User: The target is MoaD, a bacterial molybdopterin synthase subunit: MTAMVHIHLVHRQHTDGNKTVEVNGDTVGRALADLIRQYPAMEKELFDKKGGLHGHIEIYLNAESAFPGELEKPVAPGDDIQIITFLAGG

The starting nanobody is: EVQLVESGGGTVQPGGSLRLSCEVSGTTVDDKVFGWDRQAPGKQRELVATINIVGRTYYADSVKGRFAISRDKDKNTVYLEMNNLKPEDTAVYYCDVGLGWSLDSRRHTSWGQGTQVTVSS

Predicted starting complex, target first:
Amino acid sequence: MTAMVHIHLVHRQHTDGNKTVEVNGDTVGRALADLIRQYPAMEKELFDKKGGLHGHIEIYLNAESAFPGELEKPVAPGDDIQIITFLAGG
Amino acid sequence: EVQLVESGGGTVQPGGSLRLSCEVSGTTVDDKVFGWDRQAPGKQRELVATINIVGRTYYADSVKGRFAISRDKDKNTVYLEMNNLKPEDTAVYYCDVGLGWSLDSRRHTSWGQGTQVTVSS
């Protein structure tokens, strides 16, 4: 019942060096909440103080962009969620 | 489709309290970011408070310490408790939802007119 989150190199200090993290959740939002439960520092890496995803963060689900409406996209067991960070800020 | 219906507004004297409700349908309240905006006559819409996917809250400086946002998963409802209300809090209040990138660029607003809060002596 788990999906795999792939952590960009720039964030791995916040996941104990792990490049992948197993998560539970049937939406991207729930999956990211489970990632943050396991690694709380990821909250500020992914979300600004007002709750929006940072503009330099992109979410891919099974190699397809989850934009727009990322958090509500459905997640099935065995899915891959990739967190991509653009260094250009946006 | 997501629908947000605000209620609970009214007229109160300075120092009074109100609780706003946002009934949510078409989505769940515990896996998205929800917020309250307000718009006073002649002013731009202002973000007042948010609650994110893990329950962390944000408040604008003008309301910090007086307002509290919360959610109830069983009722699929988001609340804004407003205490020690001031005349400058007079506005139409809107519930909104953030589905990913920035609440301002991708939010759904309620289908109604929002809910009016008036603080006057």
């Amino acid at each position: 019942m788990t999906a795999m989150v792939h952590i960009h190199l720039v964030h791995r200090q916040h996941t104990d060096g792990n490049k992948t993290v197993e998560v539970n959740g049937d939406t991207v939002g729930r999956a990211l909440a489970d990632l943050i439960r396991q690694y709380p520092a990821m909250e500020k890496e992914l979300f600004d103080k007002k709750g929006g995803l940072h503009g330099h963060i992109e979410i891919y689900l099974n190699a397809e962009s989850a934009f727009p409406g990322e958090l509500e996209k459905p997640v099935a067991p065995g899915d891959d969620i990739q967190i991509i960070t653009f260094l250009a800020g946006g | 489709e997501v629908q947000l219906v605000e209620s609970g507004g009214g007229t109160v004297q300075p120092g009074g309290s109100l609780r706003l409700s946002c009934e949510v349908s078409g989505t769940t309240v515990d896996d998205k970011v929800f917020g309250w905006d307000r718009q006073a006559p002649g002013k731009q819409r202002e973000l007042v408070a948010t609650i994110n996917i893990v329950g962390r809250t944000y408040y604008a400086d003008s309301v910090k310490g007086r307002f509290a946002i919360s959610r109830d998963k069983d009722k699929n409802t988001v609340y804004l408790e407003m205490n020690n209300l001031k005349p400058e809090d007079t506005a139409v209040y809107y519930c909104d939802v953030g589905l990913g990138w920035s609440l301002d660029s991708r939010r759904h607003t309620s289908w109604g007119q929002g809910t009016q809060v008036t603080v006057s002596s």

Where do they meet?

Reply: All structures and outcomes here are computed, not measured, and numbering runs sequentially along each chain. CDR1 faces the target's Thr27, Arg30 and Glu72. CDR2 covers a hydrophobic patch (Leu32, Ala33, Ile36, Phe47) and reaches Glu43 and Lys50. CDR3 lies along the target's Leu53, Gly55 and Phe67 to Leu71. Each step modifies the best design so far, the template.

User: What happens with serine in place of the binder's Asp31 and isoleucine in place of Asp104?

Reply: The modelled interface deteriorates sharply, with no reliable pose. Asp31 has a salt bridge to the target's Arg30, which serine cannot form, while CDR3's Asp104 has no steady contact. Neither substitution can be blamed alone.

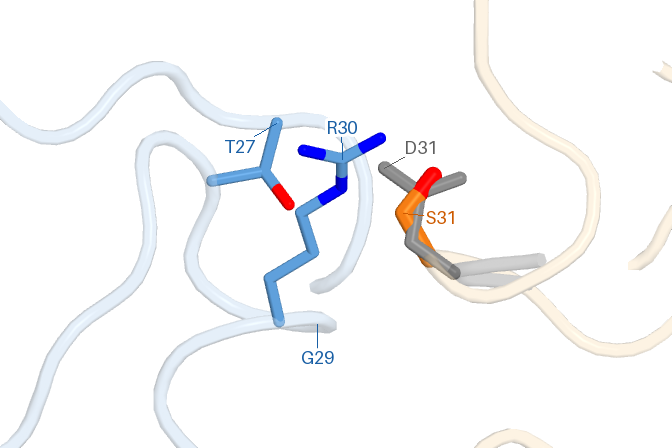
Serine (orange) in place of Asp31 (gray), with target Thr27, Gly29 and Arg30 (blue). Here and below, any dashes link polar atoms that lie close in one sampled model; the discussion ignores those that don't recur across predictions.

User: Asparagine in place of Lys32, and glycine in place of CDR3's Arg106?

Reply: This underperforms in silico. Position 32 shifts from the target's Glu72 to Leu71, position 106 loses a faint contact, and the binder's Leu99 loses its backbone hydrogen bonds to target Glu70 and Leu71.

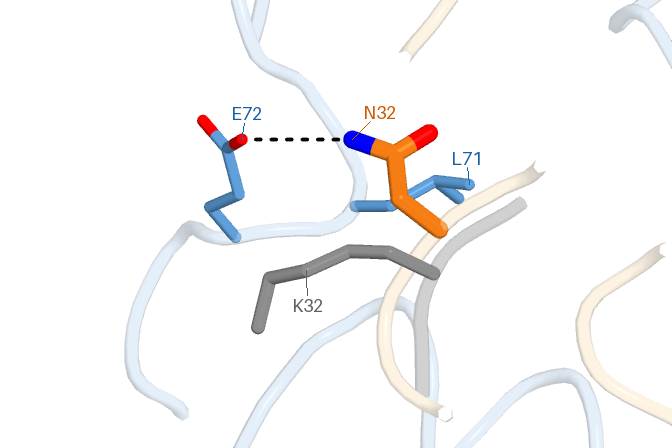
Asparagine in place of Lys32, by target Leu71 and Glu72.

User: Arginine in place of Lys32, and histidine in place of CDR2's Tyr58?

Reply: Binding is much less likely, by the model, and no credible pose emerges. Tyr58 rests against the target's Lys49 and Lys50, and a smaller ring may cover them poorly, though arginine could be responsible.

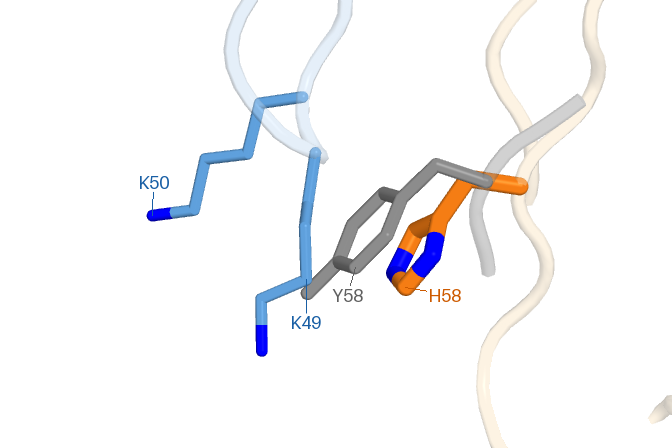
Histidine in place of Tyr58, by target Lys49 and Lys50.

User: Histidine in place of Arg56, and arginine in place of Leu99?

Reply: The modelled interface improves, making this the template. In CDR2, His56 replaces a salt bridge to the target's Glu43 with a hydrogen bond. In CDR3, Arg99 keeps leucine's backbone bonds and adds a salt bridge to the target's Glu72. That charge pairing may help, but the substitutions share the credit.

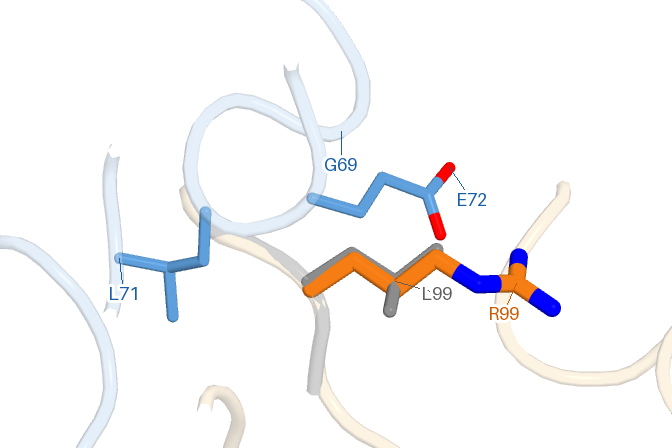
Arginine in place of Leu99, by target Gly69, Leu71 and Glu72.

User: Leucine in place of Ile53, and valine in place of Ser102?

Reply: The pair is predicted to impair binding. Leucine keeps isoleucine's contacts in the hydrophobic patch and adds target Gly29. Valine grazes the target's Leu53, where serine has no steady partner. These contacts don't explain the decline.

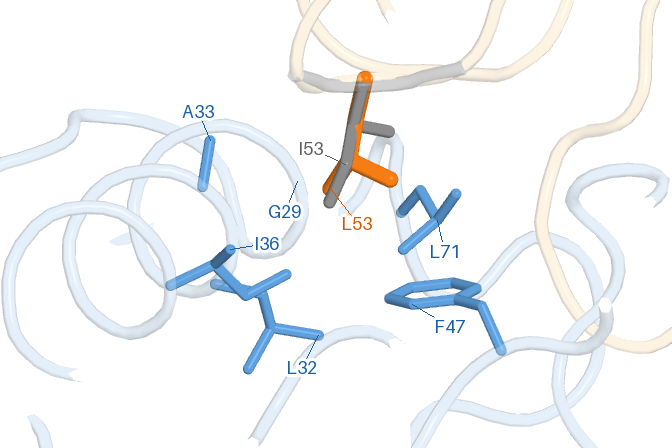
Leucine in place of Ile53, by target Leu32, Ala33 and Phe47.

User: Isoleucine in place of Asp31, and phenylalanine in place of Tyr58?

Reply: This underperforms badly in silico, without a dependable pose. Isoleucine's side chain can form neither of aspartate's bonds to target Thr27 and Arg30, and phenylalanine lacks a hydroxyl beside the target's lysines. Either loss could matter.

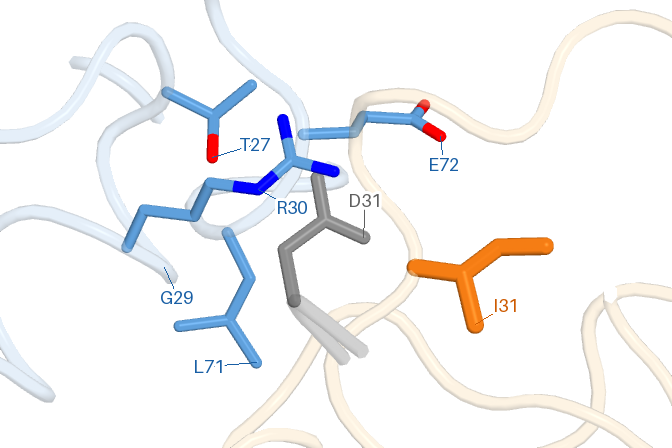
Isoleucine in place of Asp31, overlaid on the earlier pose by target Thr27 and Arg30.

User: Tryptophan in place of Asp30, and arginine in place of Val54?

Reply: The modelled interface deteriorates severely, and its pose is uncertain. Tryptophan cannot keep aspartate's salt bridge to the target's Arg30, and arginine brings bulk and charge where valine meets the target's nonpolar Ala33 and Ile36.

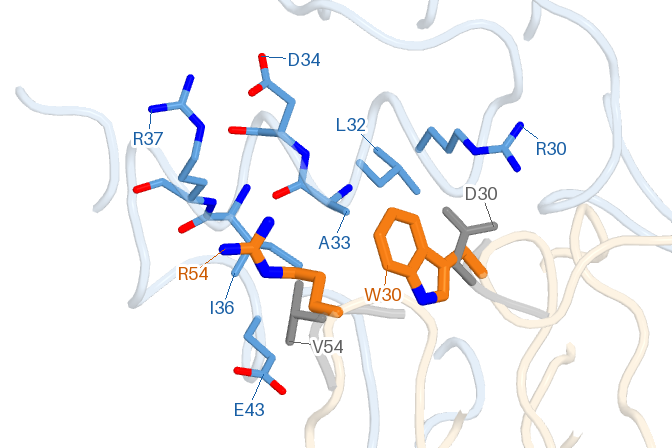
Tryptophan in place of Asp30 and arginine in place of Val54, overlaid on the earlier pose by target Arg30, Ala33 and Ile36.

User: Tyrosine in place of His56, and alanine in place of Gly100?

Reply: By the model, this is far less likely to bind, and no pose is trustworthy. Tyrosine may not reproduce histidine's hydrogen bond to the target's Glu43. Gly100 bonds backbone to backbone with the target's Leu53, possibly leaving no room for a side chain.

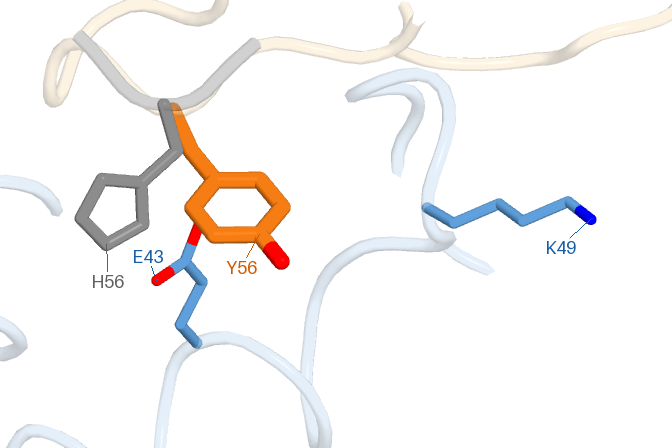
Tyrosine in place of His56, overlaid on the earlier pose by target Glu43 and Lys49.

User: Leucine in place of both Val54 and Gly100?

Reply: These are predicted to impair binding greatly, again with no reliable pose. Both sit against the target and both grow, so crowding is plausible.

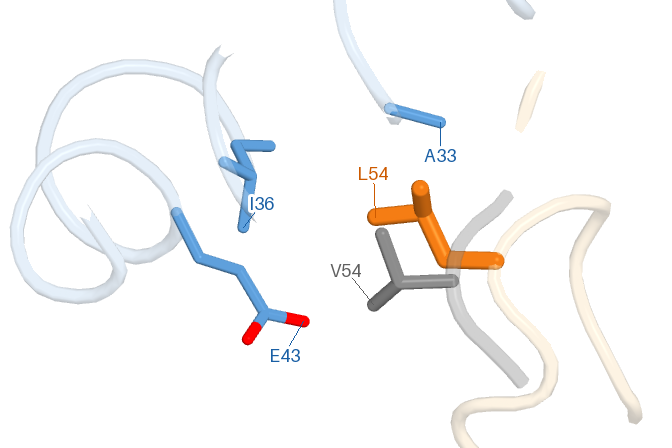
Leucine in place of Val54, by target Ala33, Ile36 and Glu43.

User: Serine in place of Asp31, together with asparagine in place of Lys32?

Reply: This outperforms in silico and becomes the template. Ser31 gives up the salt bridge but still hydrogen-bonds to the target's Thr27, while Asn32 gains a hydrogen bond to its Glu72. The pose shifts: the binder's Thr28 and Asp30 settle against target Arg30, and Arg99 loses its backbone bonds. Both substitutions appear in earlier setbacks, so their effect seems to depend on context.

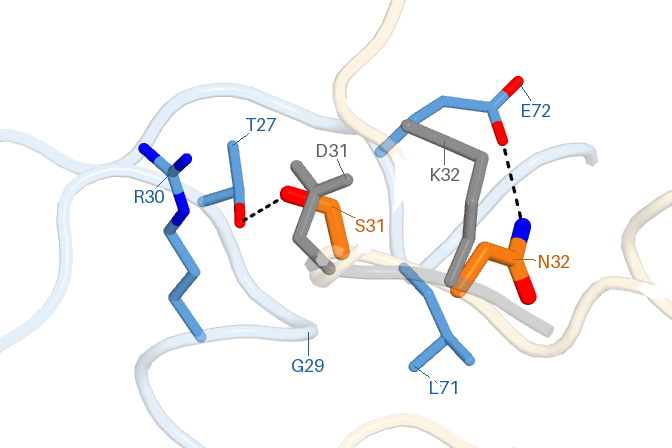
Serine in place of Asp31 and asparagine in place of Lys32, by target Thr27, Arg30 and Glu72.

User: Glutamate in place of Asp30, and aspartate in place of Ser31?

Reply: The modelled interface deteriorates markedly. The longer Glu30 loses the target's Arg30, as does the binder's Thr28. Asp31 takes over the salt bridge but loses the bond to target Thr27 and sits near the target's Asp26, which probably repels it.

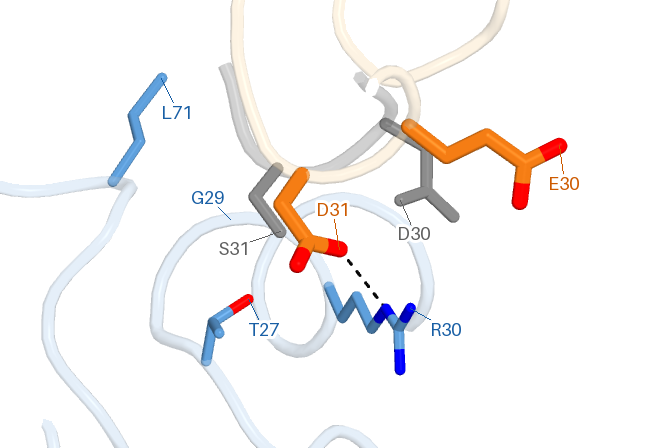
Glutamate in place of Asp30 and aspartate in place of Ser31, by target Thr27 and Arg30.

User: Tyrosine in place of Ser31, and asparagine in place of Arg99?

Reply: Predicted binding is heavily impaired. Tyr31 abandons the target's Thr27 for Arg30 and Ala33, perhaps displacing the binder's Thr28 and Asp30, which stop packing against that arginine. Asn99 leans on the target's Leu53, which Arg99 only brushes.

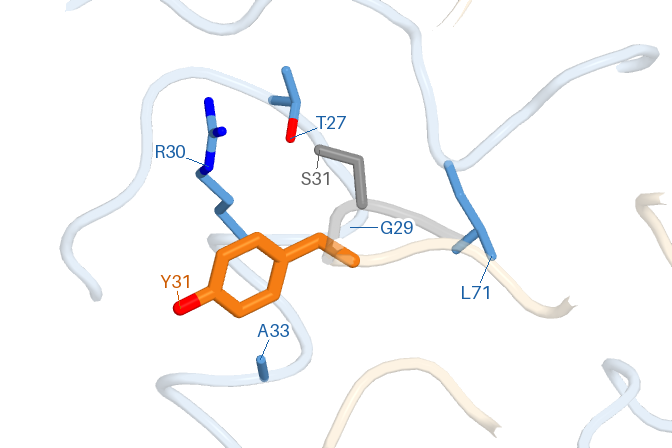
Tyrosine in place of Ser31, by target Thr27, Arg30 and Ala33.

User: Alanine in place of Asn32, and phenylalanine in place of Leu103?

Reply: This is less likely to bind, by the model. Alanine touches the target's Glu72 but loses asparagine's hydrogen bond and its contact with Leu71. The binder's Thr27 and Thr109 now reach Glu72, apparently without compensating. Neither residue at 103 has a steady contact.

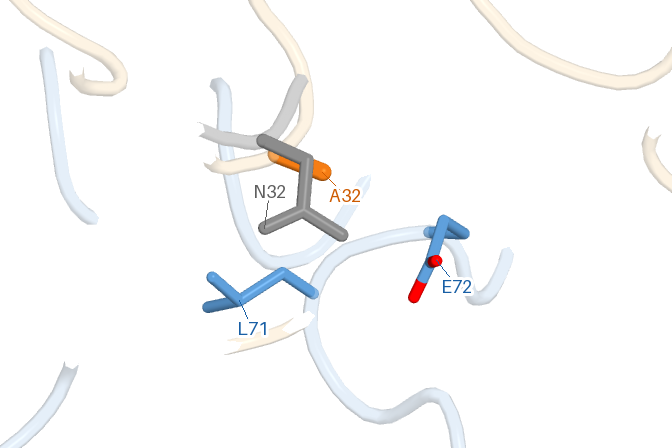
Alanine in place of Asn32, by target Leu71 and Glu72.

User: Threonine in place of Ser31, and leucine in place of Thr50?

Reply: In silico, this underperforms by a wide margin. Thr31 keeps the bond to target Thr27 and adds one to the backbone of target Leu71, but the pose shifts. In CDR2, Leu50 cannot make threonine's hydrogen bond to the backbone of the target's Lys50, a possible cause.

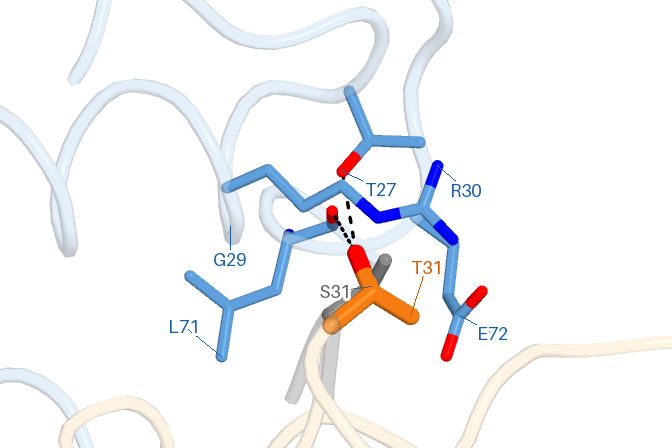
Threonine in place of Ser31, by target Thr27 and Leu71.

User: Aspartate in place of Ser31, and isoleucine in place of Val54?

Reply: The modelled interface deteriorates steeply, leaving no credible pose. Aspartate restores a charge near the target's Asp26, and isoleucine may crowd the target's Ala33 and Ile36.

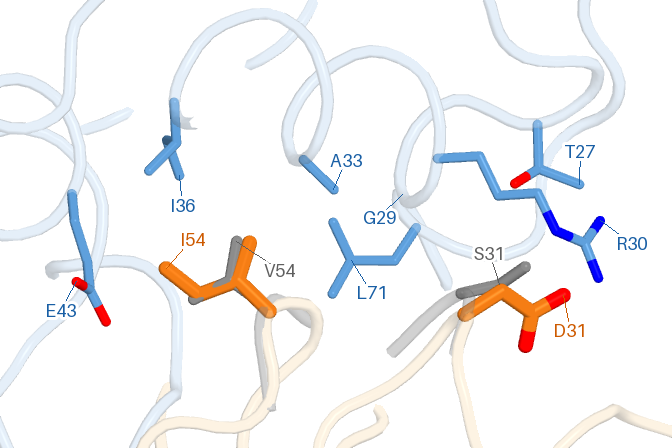
Aspartate in place of Ser31 and isoleucine in place of Val54, by target Thr27, Ala33 and Ile36.

User: Isoleucine in place of Asp104, and glycine in place of Ser105?

Reply: The pair is predicted to improve binding and is carried forward. Neither old residue has a steady contact, whereas Ile104 packs against the target's Glu58 and Phe67, and Gly105 grazes Phe67. The binder's Ser102 also meets that ring, and Leu103 forms a backbone bond with target Gly55. Glycine's flexibility may let the loop settle, though Ile104's earlier setback also involves a different template.

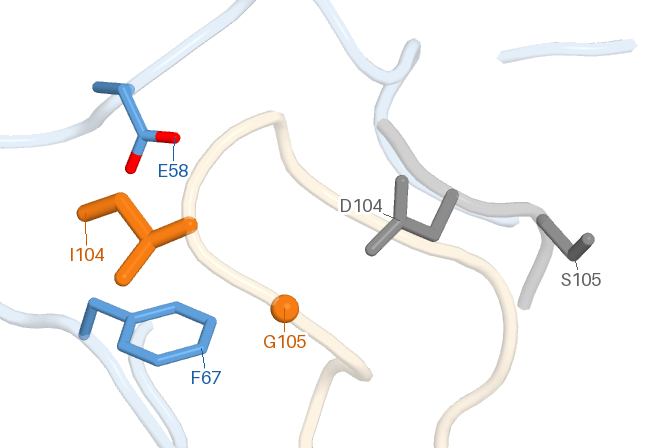
Isoleucine in place of Asp104 and glycine in place of Ser105, with the old binder overlaid on the new pose by target Glu58 and Phe67.

User: Which design is best overall?

Reply: This latest template, which far outperforms the start in silico and has a confidently predicted interface: EVQLVESGGGTVQPGGSLRLSCEVSGTTVDSNVFGWDRQAPGKQRELVATINIVGHTYYADSVKGRFAISRDKDKNTVYLEMNNLKPEDTAVYYCDVGRGWSLIGRRHTSWGQGTQVTVSS

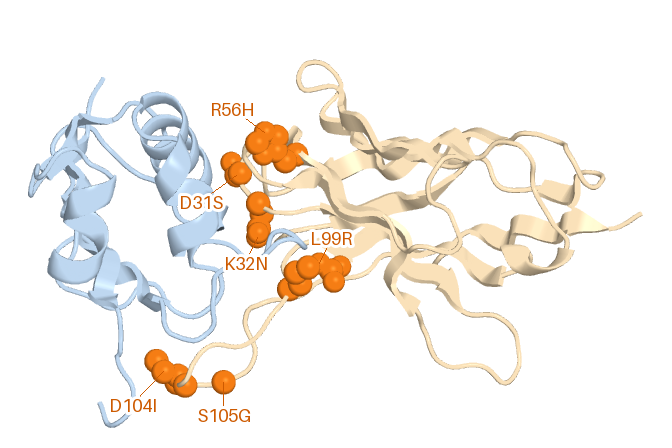
The final complex, target pale blue and binder pale orange, with changed side chains as orange spheres.

User: What does this target want from a binder?

Reply: In CDR1, the predictions favor Asp30 against the target's Arg30, with small polar Ser31 and Asn32 bonding to its Thr27 and Glu72. In CDR2, they favor Ile53 and compact Val54 on the hydrophobic patch, hydrogen bonds from Asn52 and His56 to target Glu43, and Thr50 and Tyr58 at the target's lysines. In CDR3, they favor Arg99 by target Lys50 and hydrophobic Ile104 on target Phe67, followed by glycine, with Arg107 forming a salt bridge to target Glu70.

They disfavor enlarging binder positions 54 or 100, replacing Asp30, Thr50 or Tyr58, and putting bulk at 31 or restoring its charge beside Asn32. Because every step pairs two substitutions, these preferences remain inferences.